Engineer: What is the target?

Analyst: An MmcQ/YjbR family DNA-binding protein from Sphingosinicellaceae, possibly one domain of it. The site is a largely helical surface with adjoining loops.

Engineer: The target sequence is: MPNDLAALESRLRARALAYPEAWEDFPWGERVVKVRKKIFLFLYRTDEALTAGTKLPVSHEFARMFDACTPTGYGLGKSGWITTRLTPATDFDPGLLEDWLDESYRTIAPRTLVKSLP

The starting nanobody is: QVQLQESGGGLVQAGGSLRLSCAASGSILGYRLWGWYRQAPGKEREFVATITWGGRTYYADSVKGRFTISRDNAKNTVYLQMNSLKPEDTAVYYCAVIFLPTDPSGEAKRYWGQGTQVTVSS

Predicted complex (target, then binder):
Amino acid sequence: MPNDLAALESRLRARALAYPEAWEDFPWGERVVKVRKKIFLFLYRTDEALTAGTKLPVSHEFARMFDACTPTGYGLGKSGWITTRLTPATDFDPGLLEDWLDESYRTIAPRTLVKSLP
Amino acid sequence: QVQLQESGGGLVQAGGSLRLSCAASGSILGYRLWGWYRQAPGKEREFVATITWGGRTYYADSVKGRFTISRDNAKNTVYLQMNSLKPEDTAVYYCAVIFLPTDPSGEAKRYWGQGTQVTVSS
């Protein structure tokens, strides 16, 4: 079944903003979600694709197995950032993006906030 | 801290099945990935299957539809059911559990089993 990119964007955005002290910003016109001053999610959609960026110190090596996933540009890939690009036709489990969102948040957020998570 | 013990490997004819087990000692609460990798002679270690902390399962394309990973939290054990085995599945299979980094070095904490041999004859 084709991906509904708008619905997926809304799902990921809502999940990201539910984390403690998460807030969204548009520092160059594209959505990021931050905790304190640090980005833990890049999330933006065009007519052609939904793009999500997450910091994956653990999952980055297995993420590279998916055609949809590449090391994030501008040197961020060296620090474990992975960009995932989904078209309507891309066969990819959106639940994996939610797992990666959780990994990214736990990597970026202060330890006190992470301890408050289940 | 964490020790992993694999079992269930062996010799099997093509088309056959095996079930691998990986028992973890102690608590592994909060892992990110718990799964299986394999390494054939002369090749790099490759991903086979994983179960995430949230319970989602993922598979390498080469094993999709044939292998199933599952988890028994009460027994602190992950399983790999391998069906429709092919000679190219022959490898040492390693169990691994992986946690987020805990120190400034930023390196993930990885715990590996010693491996179990799977040999699929034609």

Numbering runs sequentially along each chain, without an antibody scheme. What does the site offer?

Analyst: The target's Pro57, Val58, Phe62, Met65, Phe66 and Leu96 form a hydrophobic patch, bordered by acidic Asp93, Asp99 and Glu103 and basic Arg11 and Arg106. All structures and binding effects here are computed predictions, not measurements.

Engineer: What does p.Arg56Lys + p.Leu100Phe do to the binder?

Analyst: Arg56 in CDR2 forms a salt bridge with the target's Asp99 and hydrogen-bonds to its Gly95 backbone, near its Arg11. Leu100 in CDR3 rests against the target's Glu103 and Arg106. The variant is predicted to bind far worse than the start, with no reliable pose. Lysine may not reproduce arginine's spread of hydrogen bonds, or phenylalanine may crowd its position.

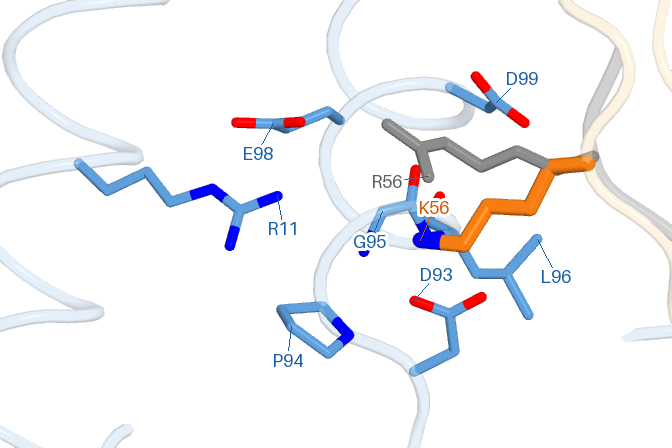
Close-up of p.Arg56Lys near the target's Arg11, Gly95 and Asp99, with the old side chain gray, the new one orange and target residues blue. Dashes in these pictures mark polar contacts in a single prediction; some don't hold up in repeat predictions, and the text doesn't count them.

Engineer: How about p.Leu33Asn + p.Phe99Tyr?

Analyst: Leu33 in CDR1 lies against the target's Val58 and Phe62, while Phe99 in CDR3 only grazes Val58. The pair is predicted to be severely damaging, and the binder's placement becomes uncertain. A polar amide plausibly suits that hydrophobic patch poorly, though the tyrosine could contribute.

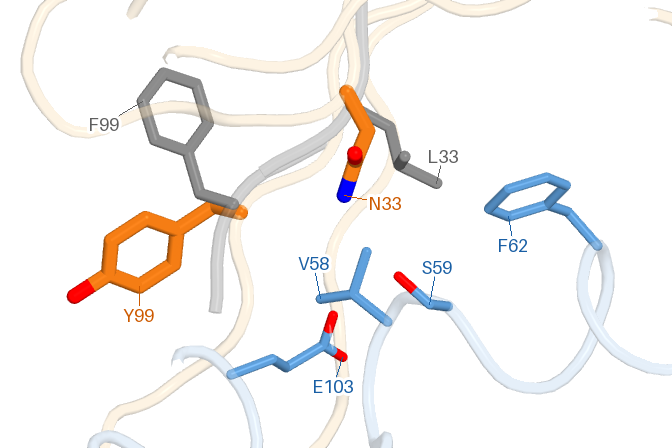
Close-up of p.Leu33Asn + p.Phe99Tyr with the target's Val58 and Phe62.

Engineer: And p.Tyr58Asp + p.Leu100Glu?

Analyst: Tyr58 in CDR2 covers the target's Phe62 and Leu96 and hydrogen-bonds to its Asp93. Leu100 meets the target's Glu103 and Arg106. Predicted binding is much worse, and no dependable complex emerges. Both substitutions give up nonpolar surface and put negative charge near target acids, so either could be responsible.

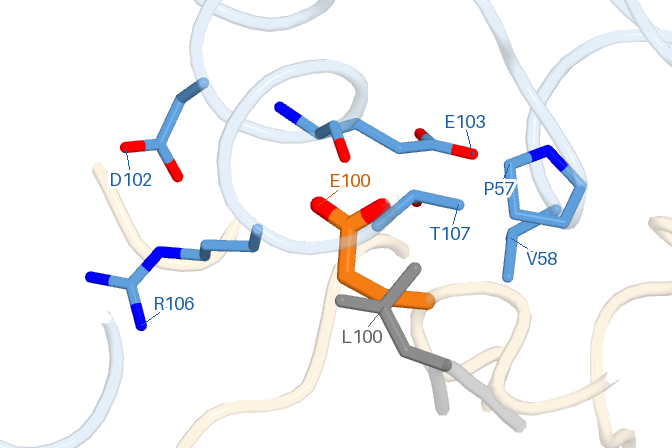
Close-up of p.Leu100Glu with the target's Glu103 and Arg106.

Engineer: What happens with p.Trp53Ser?

Analyst: Trp53 in CDR2 has no steady target contact. The variant is predicted to bind worse, with an unsettled pose. The contacts do not explain this; perhaps the large ring supports the loop's shape.

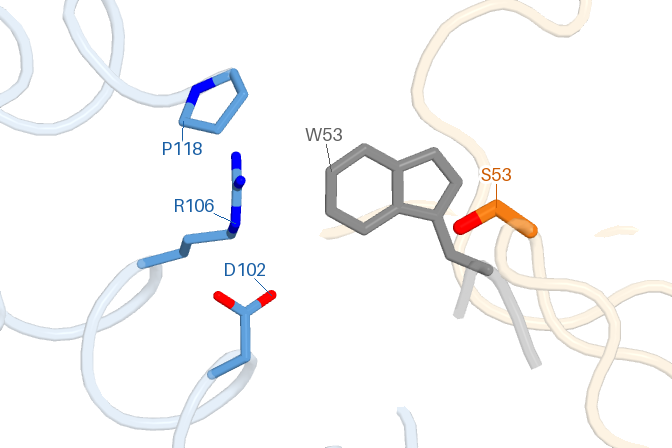
Close-up of p.Trp53Ser with the target's Asp102, Arg106 and Pro118.

Engineer: What about p.Tyr58Phe + p.Ala108Tyr?

Analyst: Tyr58 links the target's Phe62, Leu96 and Asp93, and Ala108 in CDR3 brushes its Pro57 and Val58. These substitutions are predicted to be highly damaging, leaving no trustworthy pose. Phenylalanine lacks the hydroxyl for the Asp93 bond, and tyrosine may be too large at 108.

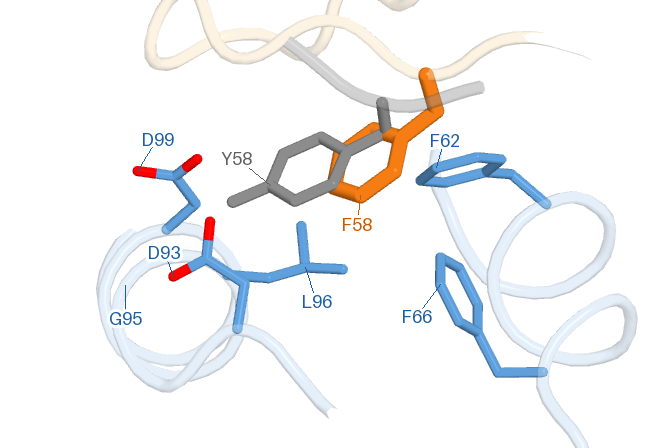
Close-up of p.Tyr58Phe with the target's Phe62, Asp93 and Leu96.

Engineer: How does p.Leu33Phe + p.Tyr58Asp fare?

Analyst: Both original residues touch the target's Phe62, with Leu33 also reaching Val58 and Tyr58 reaching Leu96 and Asp93. The prediction is for far worse binding, without a defined pose. Losing the tyrosine ring could suffice, so this says little about phenylalanine at 33.

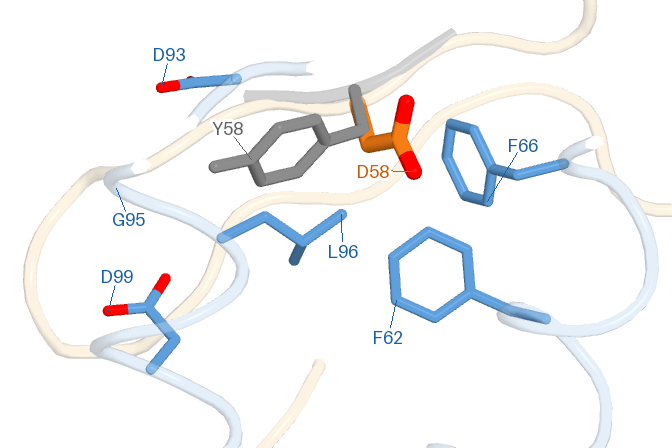
Close-up of p.Tyr58Asp with the target's Phe62, Asp93 and Leu96.

Engineer: And p.Thr52Arg + p.Arg110Lys?

Analyst: Thr52 in CDR2 hydrogen-bonds to the target's Asp99, and Arg110 in CDR3 pairs with its Glu61. The variant is predicted to bind much worse and cannot be placed confidently. Despite the nearby acids, arginine may be too long for position 52, or lysine may weaken the salt bridge.

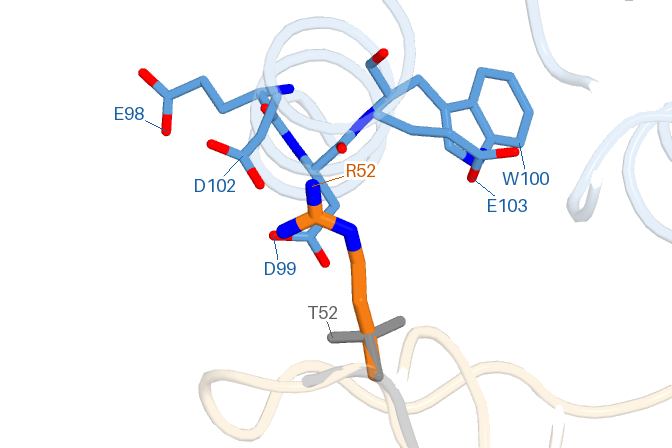
Close-up of p.Thr52Arg with the target's Asp99, Asp102 and Glu103.

Engineer: What does p.Arg32Ile + p.Thr102Asp do?

Analyst: Arg32 in CDR1 contacts the target's Val58 and Glu103 and forms a salt bridge with its Asp102, close to its Arg106. Thr102 in CDR3 has no steady partner. The pair is predicted to be advantageous and becomes the running best. Ile32 keeps the Val58 and Glu103 contacts, and the binder's new Asp102 grazes the target's Arg111. Relief of repulsion from Arg106 may outweigh the lost salt bridge, although neither substitution is isolated.

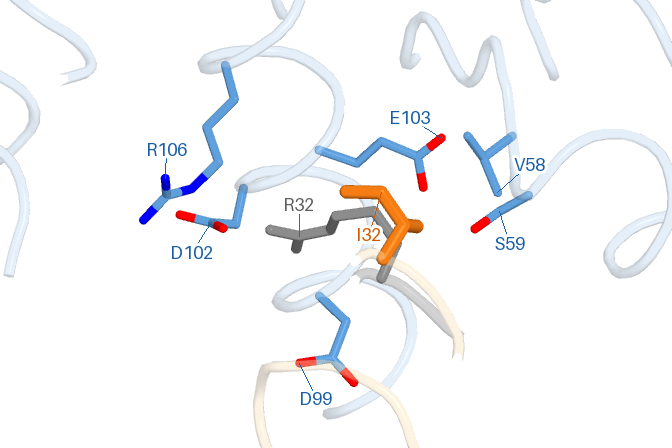
Close-up of p.Arg32Ile with the target's Val58, Asp102, Glu103 and Arg106.

Engineer: On that design, what about p.Arg56Lys + p.Tyr58Asp?

Analyst: Here Arg56 lies along the target's Gly95 and Asp99, near Arg11, and Tyr58 covers its Phe62 and Leu96. Predicted binding is far worse than for the running best, with no clear pose. Changing both probably undermines the grip of CDR2.

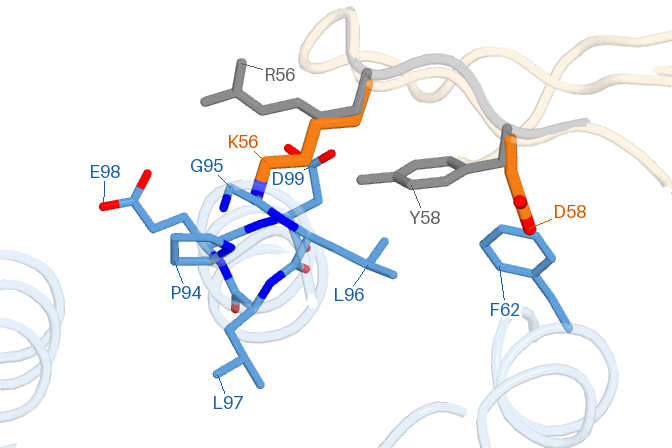
Close-up of p.Arg56Lys + p.Tyr58Asp with the target's Phe62, Gly95, Leu96 and Asp99.

Engineer: How about p.Tyr31Phe + p.Ala108Pro?

Analyst: Tyr31 in CDR1 makes no lasting target contact, and Ala108 just reaches the target's Val58. This variant is predicted to bind better, so both substitutions carry forward. Pro108 sits against Val58, while Phe31 still has no steady partner. The binder's Arg56 gains contact with Leu96 and its Tyr58 a hydrogen bond to the target's Trp100, while its Thr50 leaves Phe62. Proline may add nonpolar contact and stiffen CDR3, but its share is unknown.

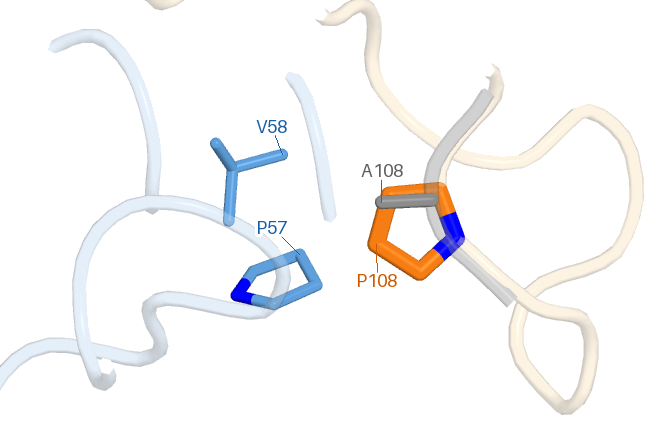
Close-up of p.Ala108Pro with the target's Pro57 and Val58.

Engineer: And p.Gly54Ser + p.Asp103Glu?

Analyst: Gly54 in CDR2 only skims the target's Asp99, and Asp103 in CDR3 has no steady contact. Together the substitutions are predicted to be advantageous, giving a new running best. Ser54 hydrogen-bonds to Asp99, the binder's Glu103 forms a salt bridge with the target's Arg111, and Thr50 returns to Phe62. The added hydroxyl, the longer acid or both could explain the gain.

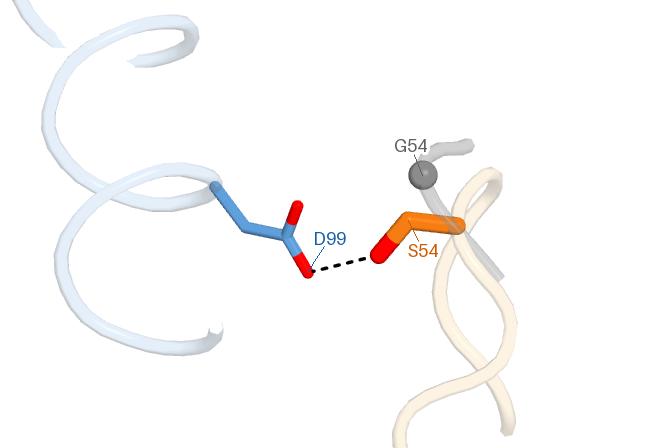
Close-up of p.Gly54Ser with the target's Asp99.

Engineer: What happens with p.Thr52Leu?

Analyst: Thr52 still hydrogen-bonds to the target's Asp99. The variant is predicted to bind better and becomes the running best. Leu52 rests against Asp99 without that bond. With Ser54 also bonding to the acid, filling space may matter more here, and leucine might do so without arginine's length and charge.

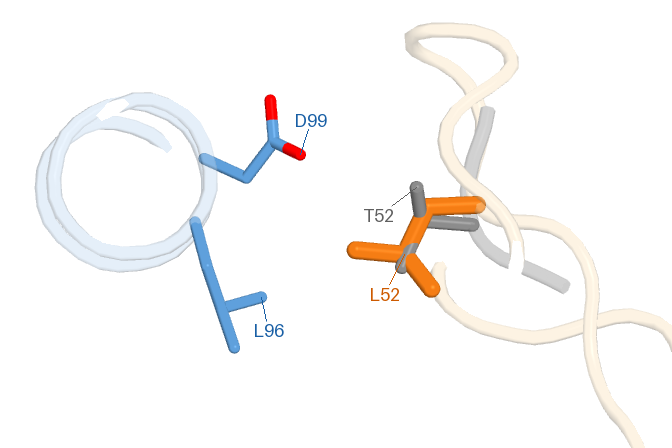
Close-up of p.Thr52Leu with the target's Leu96 and Asp99.

Engineer: What about p.Tyr58Lys + p.Leu100Met?

Analyst: Tyr58 now touches the target's Phe62, Phe66 and Leu96 and bonds to its Asp93. Leu100 contacts the target's Pro57 and Arg106. A large loss of binding is predicted, and the pose is unreliable. Lysine could pair with Asp93 but seems a poor replacement for a ring among hydrophobic residues; methionine's part is unclear.

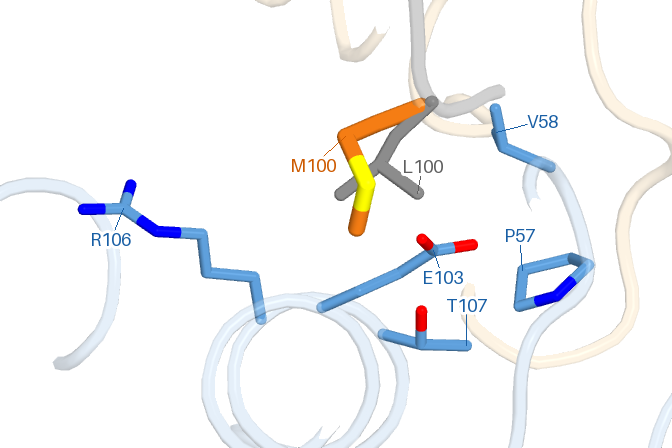
Close-up of p.Leu100Met with the target's Pro57 and Arg106.

Engineer: How does p.Leu100Lys + p.Pro108Ala fare?

Analyst: Leu100 meets the target's Pro57 and Arg106, and Pro108 its Val58. The pair is predicted to be strongly damaging. Lys100 keeps Arg106 but loses Pro57, and Ala108 still contacts Val58. The binder's Glu103 pairs with Arg111 and its Pro104 gains Thr107, evidently without compensating. Positive charge beside Arg106, a looser loop or both may be the cause.

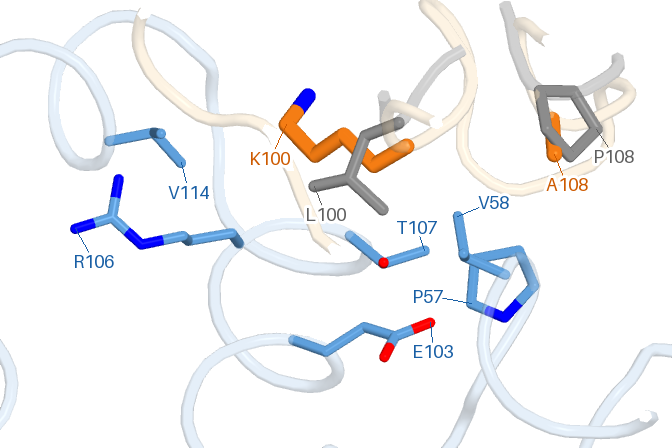
Close-up of p.Leu100Lys + p.Pro108Ala with the target's Pro57, Val58 and Arg106.

Engineer: And p.Ser54His + p.Ile98Leu?

Analyst: Ser54 hydrogen-bonds to the target's Asp99, and Ile98 in CDR3 presses against its Val58. The variant is predicted to bind far worse, with no convincing pose. Histidine may be too bulky beside Asp99, or leucine's different branching may spoil the fit against Val58.

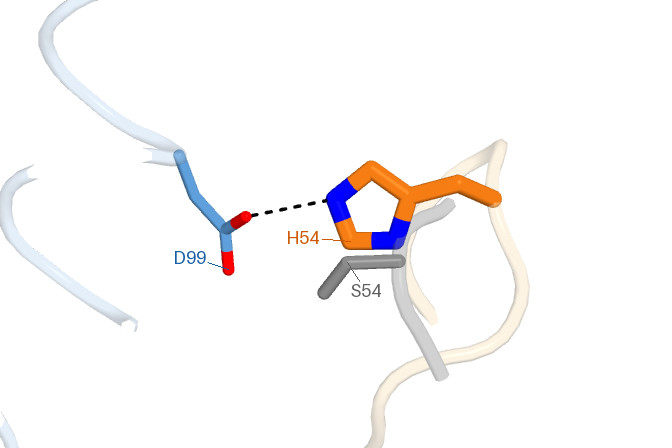
Close-up of p.Ser54His with the target's Asp99.

Engineer: What does p.Ser54His + p.Leu100Tyr do?

Analyst: Ser54 bonds to the target's Asp99, while Leu100 lies against its Pro57 and Arg106. The combination is predicted to be very damaging, and the binder's position is unresolved. Either ring could crowd a space suited to a smaller side chain.

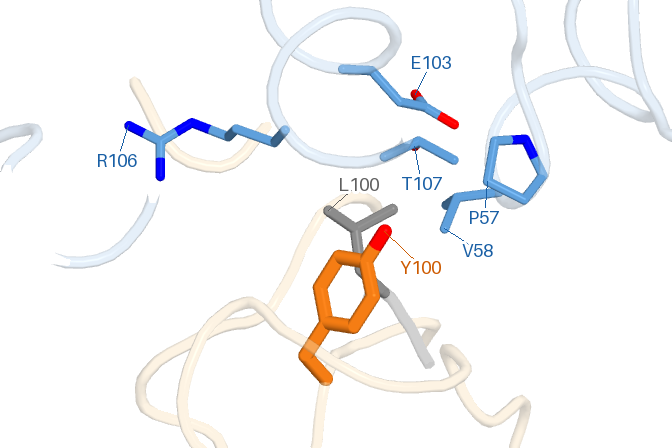
Close-up of p.Leu100Tyr with the target's Pro57 and Arg106.

Engineer: Which design is best overall?

Analyst: The one carrying p.Tyr31Phe + p.Arg32Ile + p.Thr52Leu + p.Gly54Ser + p.Thr102Asp + p.Asp103Glu + p.Ala108Pro. It is predicted to bind far better than the start, with a confidently modelled interface.

Its sequence is: QVQLQESGGGLVQAGGSLRLSCAASGSILGFILWGWYRQAPGKEREFVATILWSGRTYYADSVKGRFTISRDNAKNTVYLQMNSLKPEDTAVYYCAVIFLPDEPSGEPKRYWGQGTQVTVSS

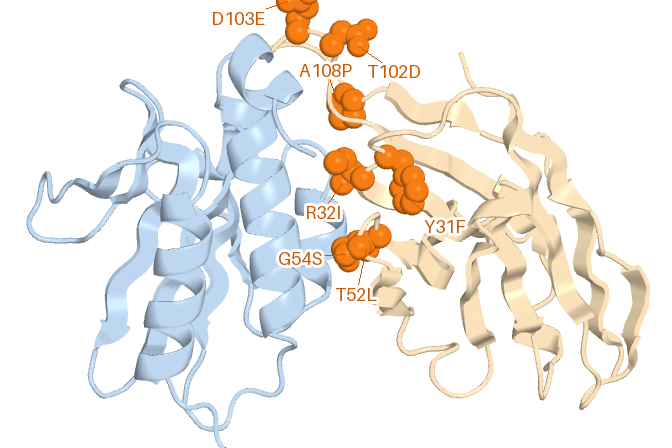
The whole final complex, with the target pale blue, the binder pale orange and side chains that differ from the start as orange spheres.

Engineer: What does this target want from a binder?

Analyst: The predictions favor nonpolar cover for its hydrophobic patch. The binder's Ile32, Leu33, Ile98 and Pro108 surround the target's Val58, and Leu100 and Pro101 meet its Pro57. Leu33, Thr50 and framework Phe47 contact its Phe62, with Phe47 also reaching Met65. Tyr58 supplies a ring for the target's Phe62, Phe66 and Leu96 and a hydroxyl for its Asp93.

At the acidic edge, they favor the binder's Arg56, which bridges Asp93 and Asp99, with a small hydrogen-bond donor at 54 and leucine at 52. Trp53 appears worth keeping despite having no steady contact.

They disfavor positive charge near the target's Arg106, a polar residue at binder position 33, large additions at 54 or 108, and replacing Arg56, Tyr58 or Leu100. Those cautions all come from paired substitutions, so the blame for any one remains an inference.